Target, an ArsR family transcriptional regulator from Halodesulfovibrio: MNNLTQTFKALSDQNRLRIIVTLMEYDELCACQFTELLGIAGATVSRHLGVLHNAGLVQSRKDGRWIFYSLSNTAASCRPVLDWIREEARSCPEVKEDMARLSKILACNPEEICRKQRTGA

Starting binder, a 119-residue nanobody: ELQLVESGGGLVQAGGSLTVSCAASGDIFNDYTMGWSRQAPGKERELVAEIGYLGGERYADTVKGRFTISRDNAKNTLYLQMNSLKPEDTAMYYCAARESYTRSGFTHWGQGTQVTVSG

Predicted structure:
Amino acid sequence: MNNLTQTFKALSDQNRLRIIVTLMEYDELCACQFTELLGIAGATVSRHLGVLHNAGLVQSRKDGRWIFYSLSNTAASCRPVLDWIREEARSCPEVKEDMARLSKILACNPEEICRKQRTGA
Amino acid sequence: ELQLVESGGGLVQAGGSLTVSCAASGDIFNDYTMGWSRQAPGKERELVAEIGYLGGERYADTVKGRFTISRDNAKNTLYLQMNSLKPEDTAMYYCAARESYTRSGFTHWGQGTQVTVSG
């Protein structure tokens, strides 16, 4: 089986690219923080993270009730592709906006973020 | 191998400002997430701030609003602007780096520069 096709299929989505770019800049995030960043439904975020995980691009760790996502160890084998994505992202206005918004998200209590998302607020 | 050299530490009065710098060489600076950590006497080393290749910043709660991290990729230099300094900011300040898309803590460290805040 050629994992290369699975890798490019997993990267062929704007929101999954935003997740990957974010994880290249920050060590790890939880799903609630991605939901806040991307502004899409939590179930959709979970599906995107699942696609990336199944392709071997992200991994997770459990810390109490929190699940944190980071780039997987096997993602390093795709370094030339990740380098290309990062270089393209450098001049992307949407990425600049994502980085600015993420700075604010990381200043907030993750518990409060997840609570608001559960209530639809 | 990435080499990191800090400078700009010194003695400053409480309420004052100071900028510390970190010169990087020996590898591609742009491939690293850069950061500052500090260690006060008798305390554990703590993260102060970090900044990624794409400009994503993160700060410790104890310095948020007072410190600003920045990087100049053309000069291979990392900066930490420290305003409204307090005696509890007294520490050895270390420049640090990790590859931007690896899942690891900081893997490269400088020797440190001393910041002393008298008040």
């Amino acid at each position: 089986m050629n994992n290369l096709t699975q890798t490019f299929k997993a990267l062929s989505d704007q929101n999954r690219l935003r997740i990957i770019v974010t994880l290249m800049e920050y060590d790890e995030l939880c799903a609630c923080q991605f939901t806040e960043l991307l502004g899409i439904a939590g179930a959709t975020v979970s599906r995107h993270l699942g696609v990336l995980h199944n392709a071997g691009l992200v991994q997770s760790r459990k810390d109490g009730r929190w699940i944190f996502y980071s780039l997987s160890n096997t993602a390093a084998s795709c370094r030339p592709v990740l380098d290309w994505i990062r270089e393209e992202a450098r001049s992307c206005p949407e990425v600049k906006e994502d980085m600015a918004r993420l700075s604010k998200i990381l200043a907030c209590n993750p518990e409060e973020i997840c609570r608001k998302q559960r209530t639809g607020a | 191998e990435l080499q990191l050299v800090e400078s700009g530490g010194g003695l400053v009065q409480a309420g004052g400002s100071l900028t510390v710098s970190c010169a990087a060489s020996g590898d591609i600076f742009n491939d690293y997430t850069m950061g500052w950590s500090r260690q006060a006497p008798g305390k554990e080393r703590e993260l102060v701030a970090e900044i990624g290749y794409l400009g994503g910043e993160r700060y410790a709660d104890t310095v948020k609003g007072r410190f600003t991290i920045s990087r100049d990729n053309a000069k291979n230099t990392l900066y930490l602007q420290m305003n409204s300094l307090k005696p509890e900011d007294t520490a050895m300040y270390y420049c640090a780096a990790r590859e931007s898309y690896t899942r690891s803590g900081f893997t490269h460290w400088g020797q440190g520069t001393q910041v002393t805040v008298s008040g």

The site was mostly helical. It comprised target residues V21 to D27, the stretch from target R79 to A107, and a strand and loop around target S70 to N73. The binder's CDR2 lay against target E25, Y26, R86 and R90. In CDR1, D31 formed a salt bridge with target R86, while Y101 in CDR3 sat among target M24, L71, R79 and L82.

Numbering is sequential along each chain, and residues not marked as the target's are the binder's. Every structure and binding outcome here was computed, not measured.

The first mutant was Y53K/L54S/S100F/R103L. Y53 and L54 had contacted target E25, R86 and R90, while S100 and R103 had hydrogen-bonded to target R86 and S70 respectively. This binder was predicted to stick far worse than the starting design. It could not be placed reliably on the target. A lysine near two arginines and the loss of leucine packing were plausible causes, though neither was isolated.

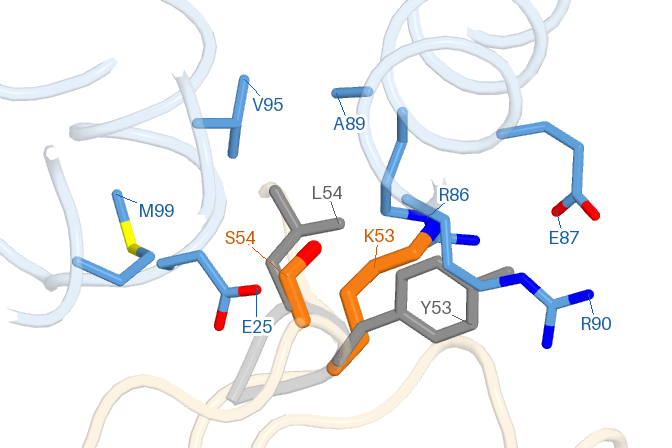
Y53K and L54S laid onto the earlier pose near target E25, R86 and R90, with old side chains gray, new ones orange and target residues blue. In every panel, a dashed line is a polar contact in that particular model; the text counts only contacts that most of the models share.

E57T changed a CDR2 residue with a backbone hydrogen bond to target Y26. Carrying it, the binder was predicted to be much like the running best, still the starting design. Threonine kept the bond, which evidently did not need glutamate.

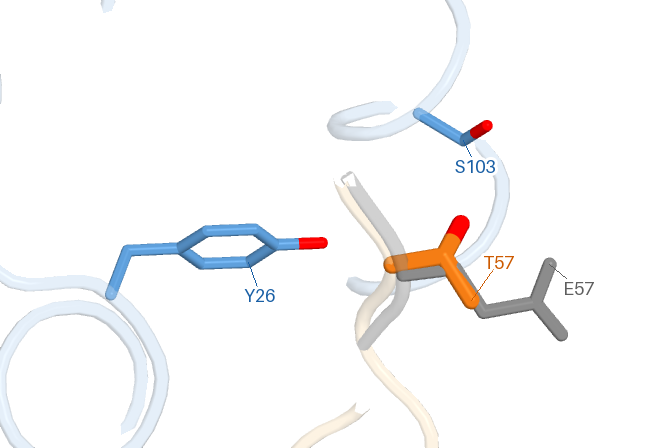
E57T with target Y26 and S103.

N30E altered a CDR1 residue that grazed target R86. Predicted binding strength seemed level with the running best. E30 brushed target R90 and D31 gained a salt bridge to it, but Y53 lost hydrogen bonds to target E87 and R90, so the changes may have cancelled.

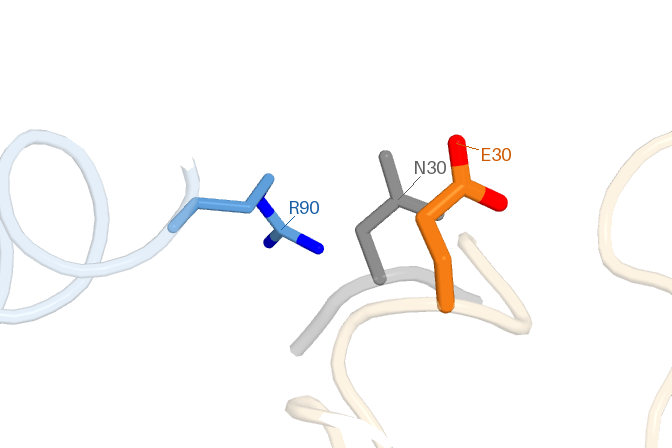
N30E with target R90.

S100V replaced the CDR3 serine that hydrogen-bonded to target R86. The computed verdict was stabilizing for binding, and this mutant became the running best. Valine only skimmed target R79 and R86, while Y101 picked up a hydrogen bond to the latter. A small nonpolar group may have suited this spot, with the neighbouring tyrosine taking over the polar role.

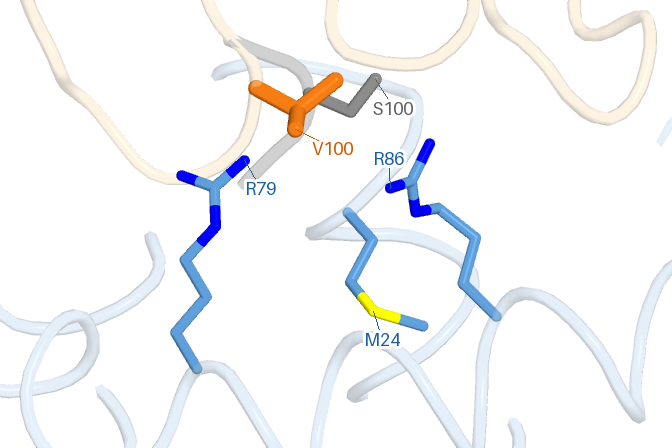
S100V with target M24, R79 and R86.

G56R replaced a CDR2 glycine in light contact with target E25, Y26 and M99. With it, the modelled binder held the target far less firmly than the running best did. R56 lay against target E25 and Y26, with a backbone hydrogen bond to the former, but the bonds from Y53 to target R90 and from E57 to target Y26 disappeared. The long side chain probably displaced the loop.

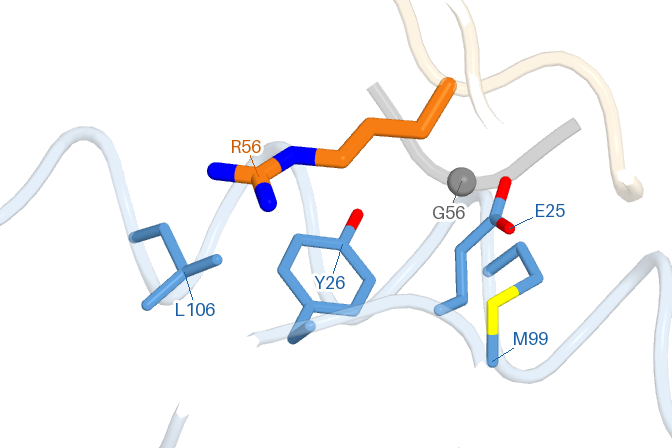
G56R with target E25, Y26, M99 and L106.

G56A put a methyl group on the same glycine. Against the running best, it was predicted to make a better binder, and it was kept alongside S100V. A56 made a backbone hydrogen bond to target E25 and nestled against target E25, M99 and L102. L54 also reached target M99, and the E57 backbone bond moved from target Y26 to target S103. Alanine seemed to fill a small, partly hydrophobic space that arginine could not fit.

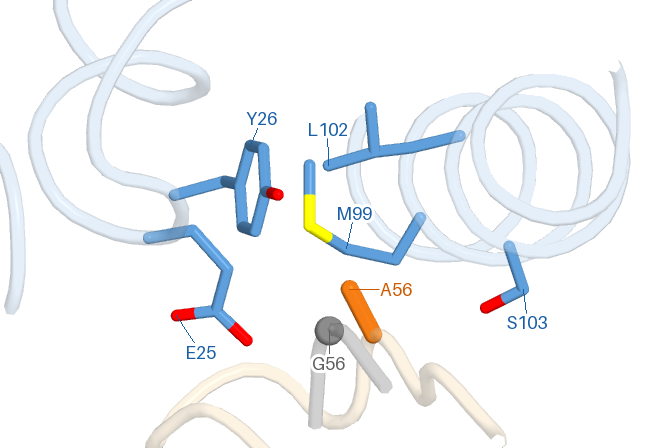
G56A with target E25, M99, L102 and S103.

R103Q changed a CDR3 residue that now rested on target S70. The binder bearing it was predicted to stick about as well as the running best. Glutamine kept that contact and added a hydrogen bond to the backbone of target L71, suggesting that a positive charge was not essential here.

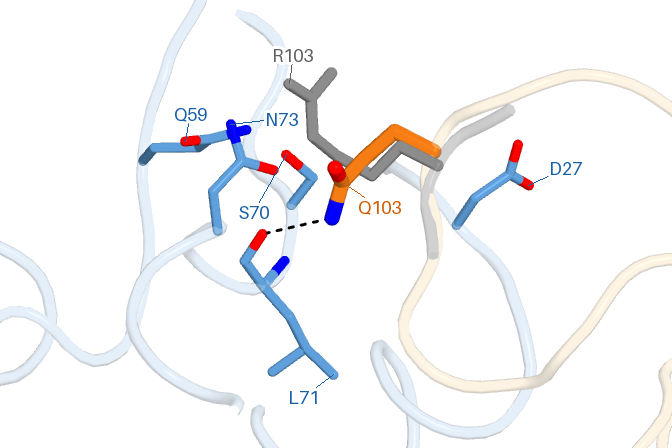
R103Q with target S70, L71 and N73.

Next came Y53F/A56D/R58K/T102S. The side chains of Y53 and R58 had hydrogen-bonded to target R90 and Y26 respectively, A56 had sat against target E25, and T102 had grazed target D27. The prediction was a much weaker binder than the running best. No dependable binding geometry emerged. Aspartate beside target E25 could have been repelled, but the other mutations may have contributed.

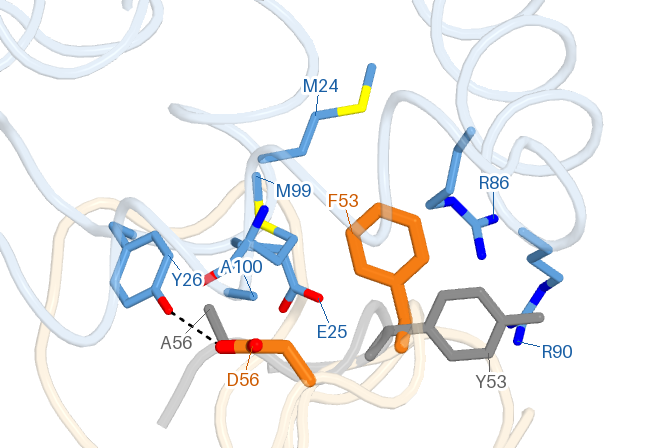
Y53F and A56D with target E25, Y26, R90 and M99.

T33I altered a CDR1 residue at the edge of target E25. Computed binding strength seemed level with the running best. Isoleucine also reached target M24, though both contacts were faint, and R103 gained a hydrogen bond to the backbone of target L71 without evident benefit.

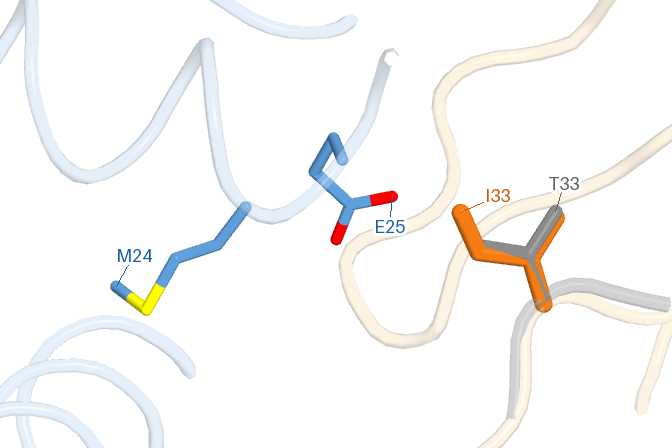
T33I with target M24 and E25.

G52L/L54F/A56K/R58S lay wholly in CDR2. G52 had brushed target E25, L54 and A56 had pressed against target E25 and M99, and R58 had engaged target Y26. The computed verdict was strongly destabilizing relative to the running best. The binder's placement became uncertain, perhaps because three larger side chains crowded target E25.

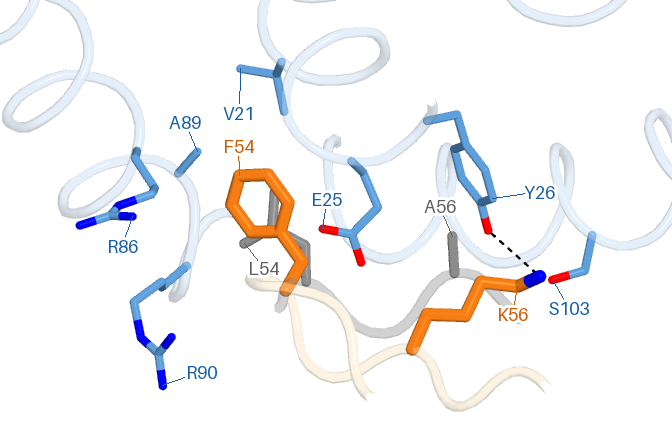
L54F and A56K with target E25, Y26, A89 and R90.

E57T was tried again, now that E57 had its backbone hydrogen bond to target S103. The modelled binder held the target about as firmly as the running best did. Threonine added a side-chain hydrogen bond to that serine, possibly offset by the loss of a salt bridge between R98 and target D27.

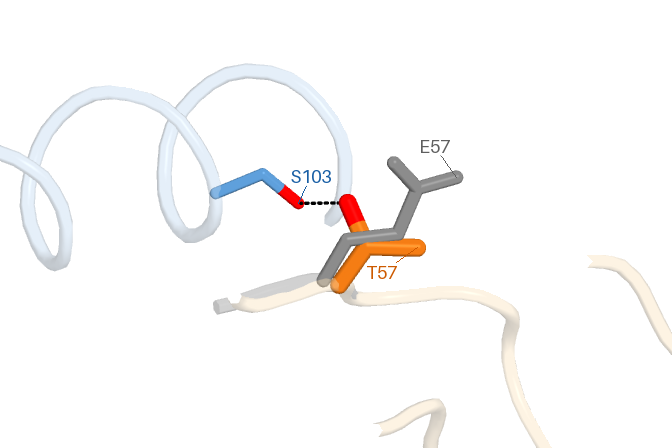
E57T with target S103.

G52R replaced the glycine that skimmed target E25. Against the running best, it was predicted to leave a far poorer binder. No reliable complex was obtained. Although its charge complemented the glutamate, arginine probably lacked room.

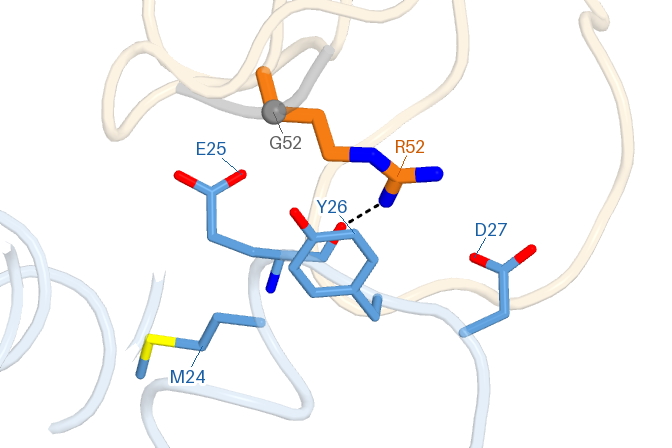
G52R with target M24, E25, Y26 and D27.

G52S placed a serine at the same position beside target E25. This binder was predicted to stick worse than the running best. Serine hydrogen-bonded to the glutamate, but G55 and A56 lost their backbone bonds to it. Even a small side chain appeared to disturb the way the loop cradled this residue.

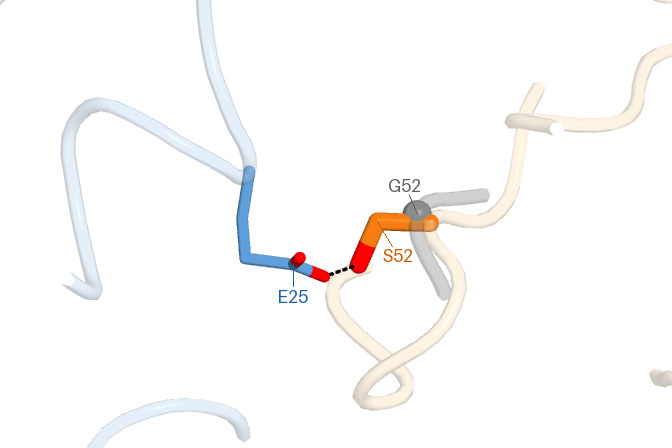
G52S with target E25.

N30D/T33I/E57T/R103K spanned all three CDRs. N30 and E57 had made backbone hydrogen bonds to target R86 and S103 respectively, T33 had grazed target E25, and R103 had rested on target S70. Carrying these mutations, the binder was expected to be stronger than the running best, and all four were carried forward.

K103 lay along target S70 and L71 and hydrogen-bonded to target N73 and the backbone of target L71. The backbone bond at position 30 moved to target R90, which gained a salt bridge with D31 and lost its hydrogen bond with Y53. That tyrosine settled against target M24 and E25. T33I and E57T had each been neutral alone, so the gain may have come from N30D, R103K or the combination.

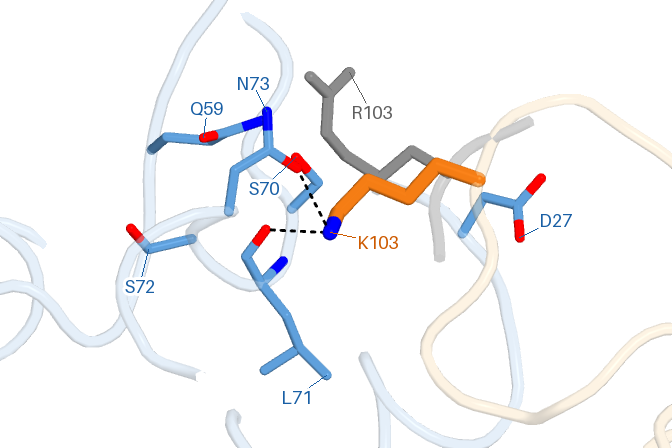
R103K with target S70, L71, S72 and N73.

E99N changed a CDR3 residue with no persistent target contact. Predicted binding strength seemed level with the new running best. Asparagine made no lasting contact either, and although D30 and D31 switched partners among the target's arginines, this apparently mattered little.

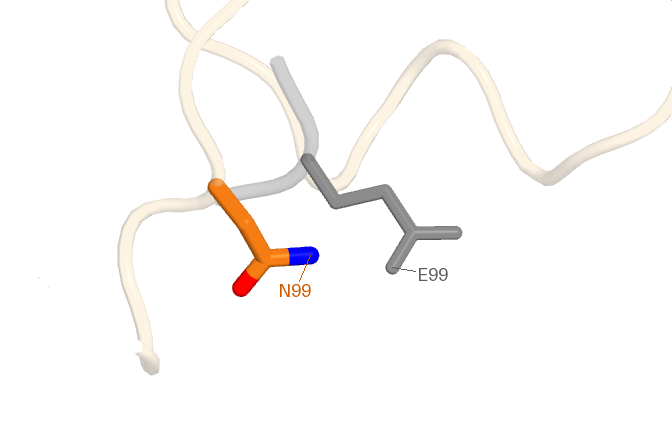
E99N, with no target residue near enough to be drawn.

G55N/A56I/R58L/Y101R followed. G55 and A56 had made backbone hydrogen bonds to target E25, R58 had lain on target Y26 and L106, and Y101 had contacted target L71, R79, L82 and D83. The computed verdict was strongly destabilizing compared with the running best. The binder had no trustworthy placement. Crowding in CDR2 and a positive charge beside target R79 were both possible causes.

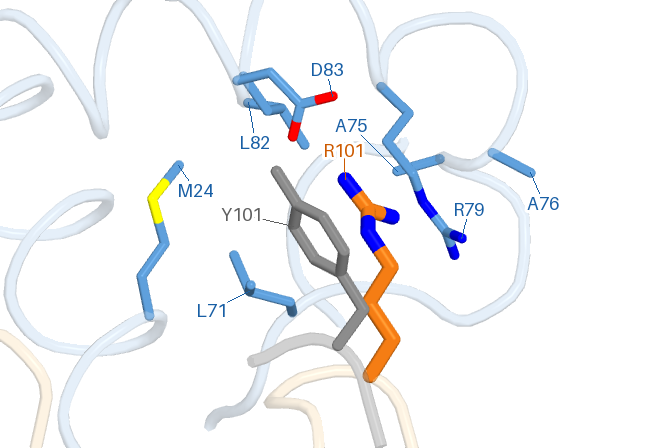
Y101R laid onto the earlier pose, with target L71, R79, L82 and D83.

E50I/L54H/R98K/Y101K also changed that tyrosine. E50 had brushed target Y26, L54 had leaned on target E25, A89, R90 and M99, and R98 had paired with target D27. The modelled binder held the target far less firmly than the running best did. Its position could not be resolved. Polar replacements for L54 and Y101 may have cost hydrophobic packing, but no single mutation could be blamed.

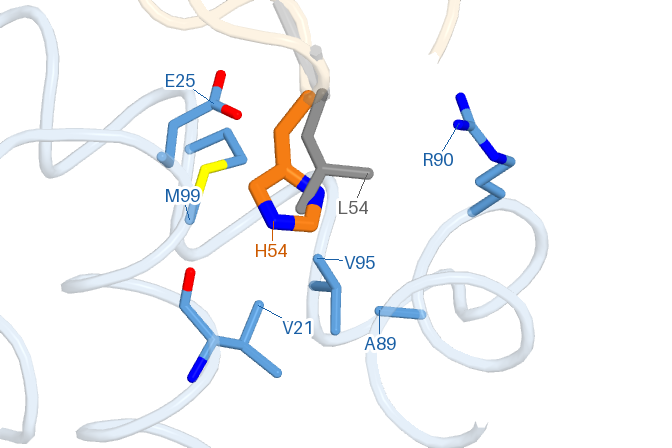
L54H laid onto the earlier pose, with target E25, A89, R90 and M99.

Y53R replaced the ring lying against target M24, E25, R86 and R90. Against the running best, it was predicted to leave a poorer binder. R53 kept the backbone bond to target E25 but sat close to target R86 and R90, and D30 and D31 lost their bonds to the latter. Repulsion between positive charges was the likely reason.

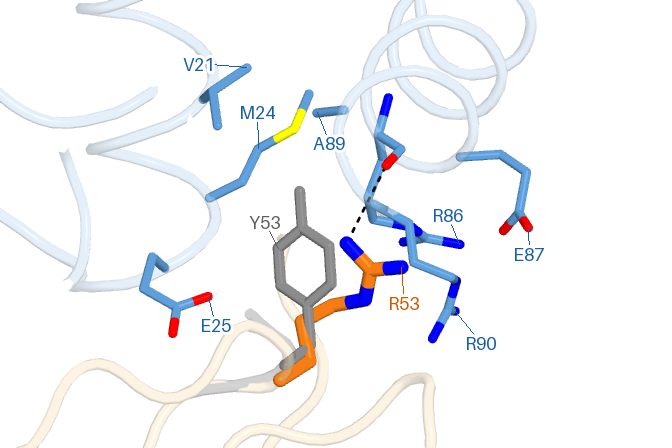
Y53R with target M24, E25, R86 and R90.

I33V shortened the CDR1 side chain that lightly touched target M24 and E25. The binder bearing it was predicted to stick worse than the running best. Valine no longer reached target M24. So faint a contact did not readily explain the result, particularly as threonine and isoleucine had been interchangeable earlier.

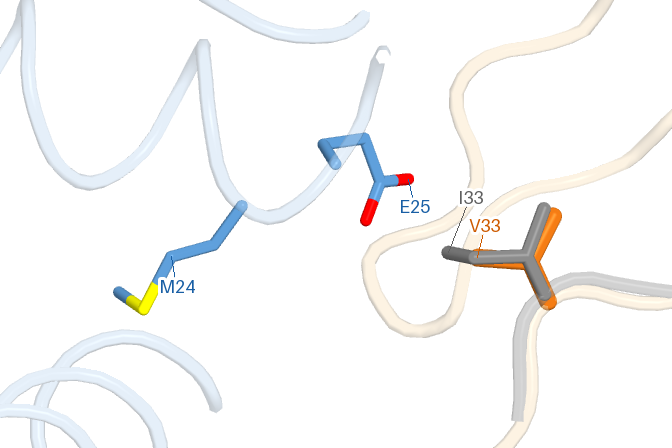
I33V with target M24 and E25.

The best design overall carried N30D/T33I/G56A/E57T/S100V/R103K. It was predicted to bind far better than the starting nanobody, and its interface was modelled with confidence.

Final sequence: ELQLVESGGGLVQAGGSLTVSCAASGDIFDDYIMGWSRQAPGKERELVAEIGYLGATRYADTVKGRFTISRDNAKNTLYLQMNSLKPEDTAMYYCAAREVYTKSGFTHWGQGTQVTVSG

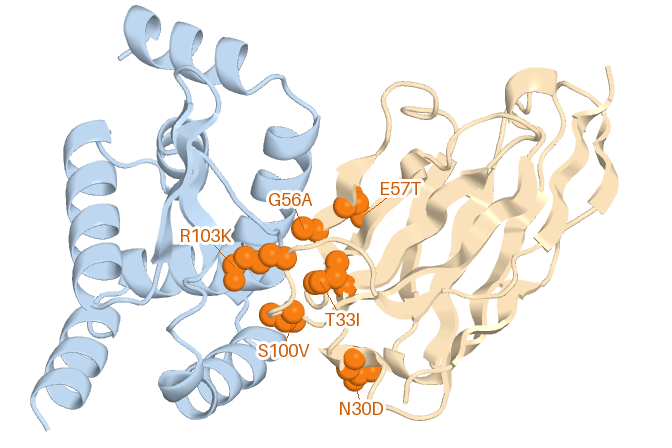
The whole final complex, with the target pale blue, the binder pale orange and side chains that differ from the start as orange spheres.

The predictions favored a compact CDR2 whose backbone, from positions 53 to 56, hydrogen-bonded to target E25. That meant glycine at 52, alanine at 56 against target M99 and L102, and retained Y53 and L54 for aromatic and aliphatic packing near target R90. R58 covered target Y26 and L106. In CDR3, they favored a small hydrophobic residue at 100, against target M24 and R86, beside Y101, which joined packing on target L71 and L82 with hydrogen bonding to target D83. The best model also paired D31 with the target's arginines, R98 with target D27, and K103 with target S70, L71 and N73, although their separate contributions were not established. Isoleucine was preferred to valine at 33, while 57 and 99 tolerated the mutations tried. The predictions argued against a side chain at 52, bulk at 56 and positive charge at 53 and, from combined mutants only, against replacing L54 or putting a basic residue at 101.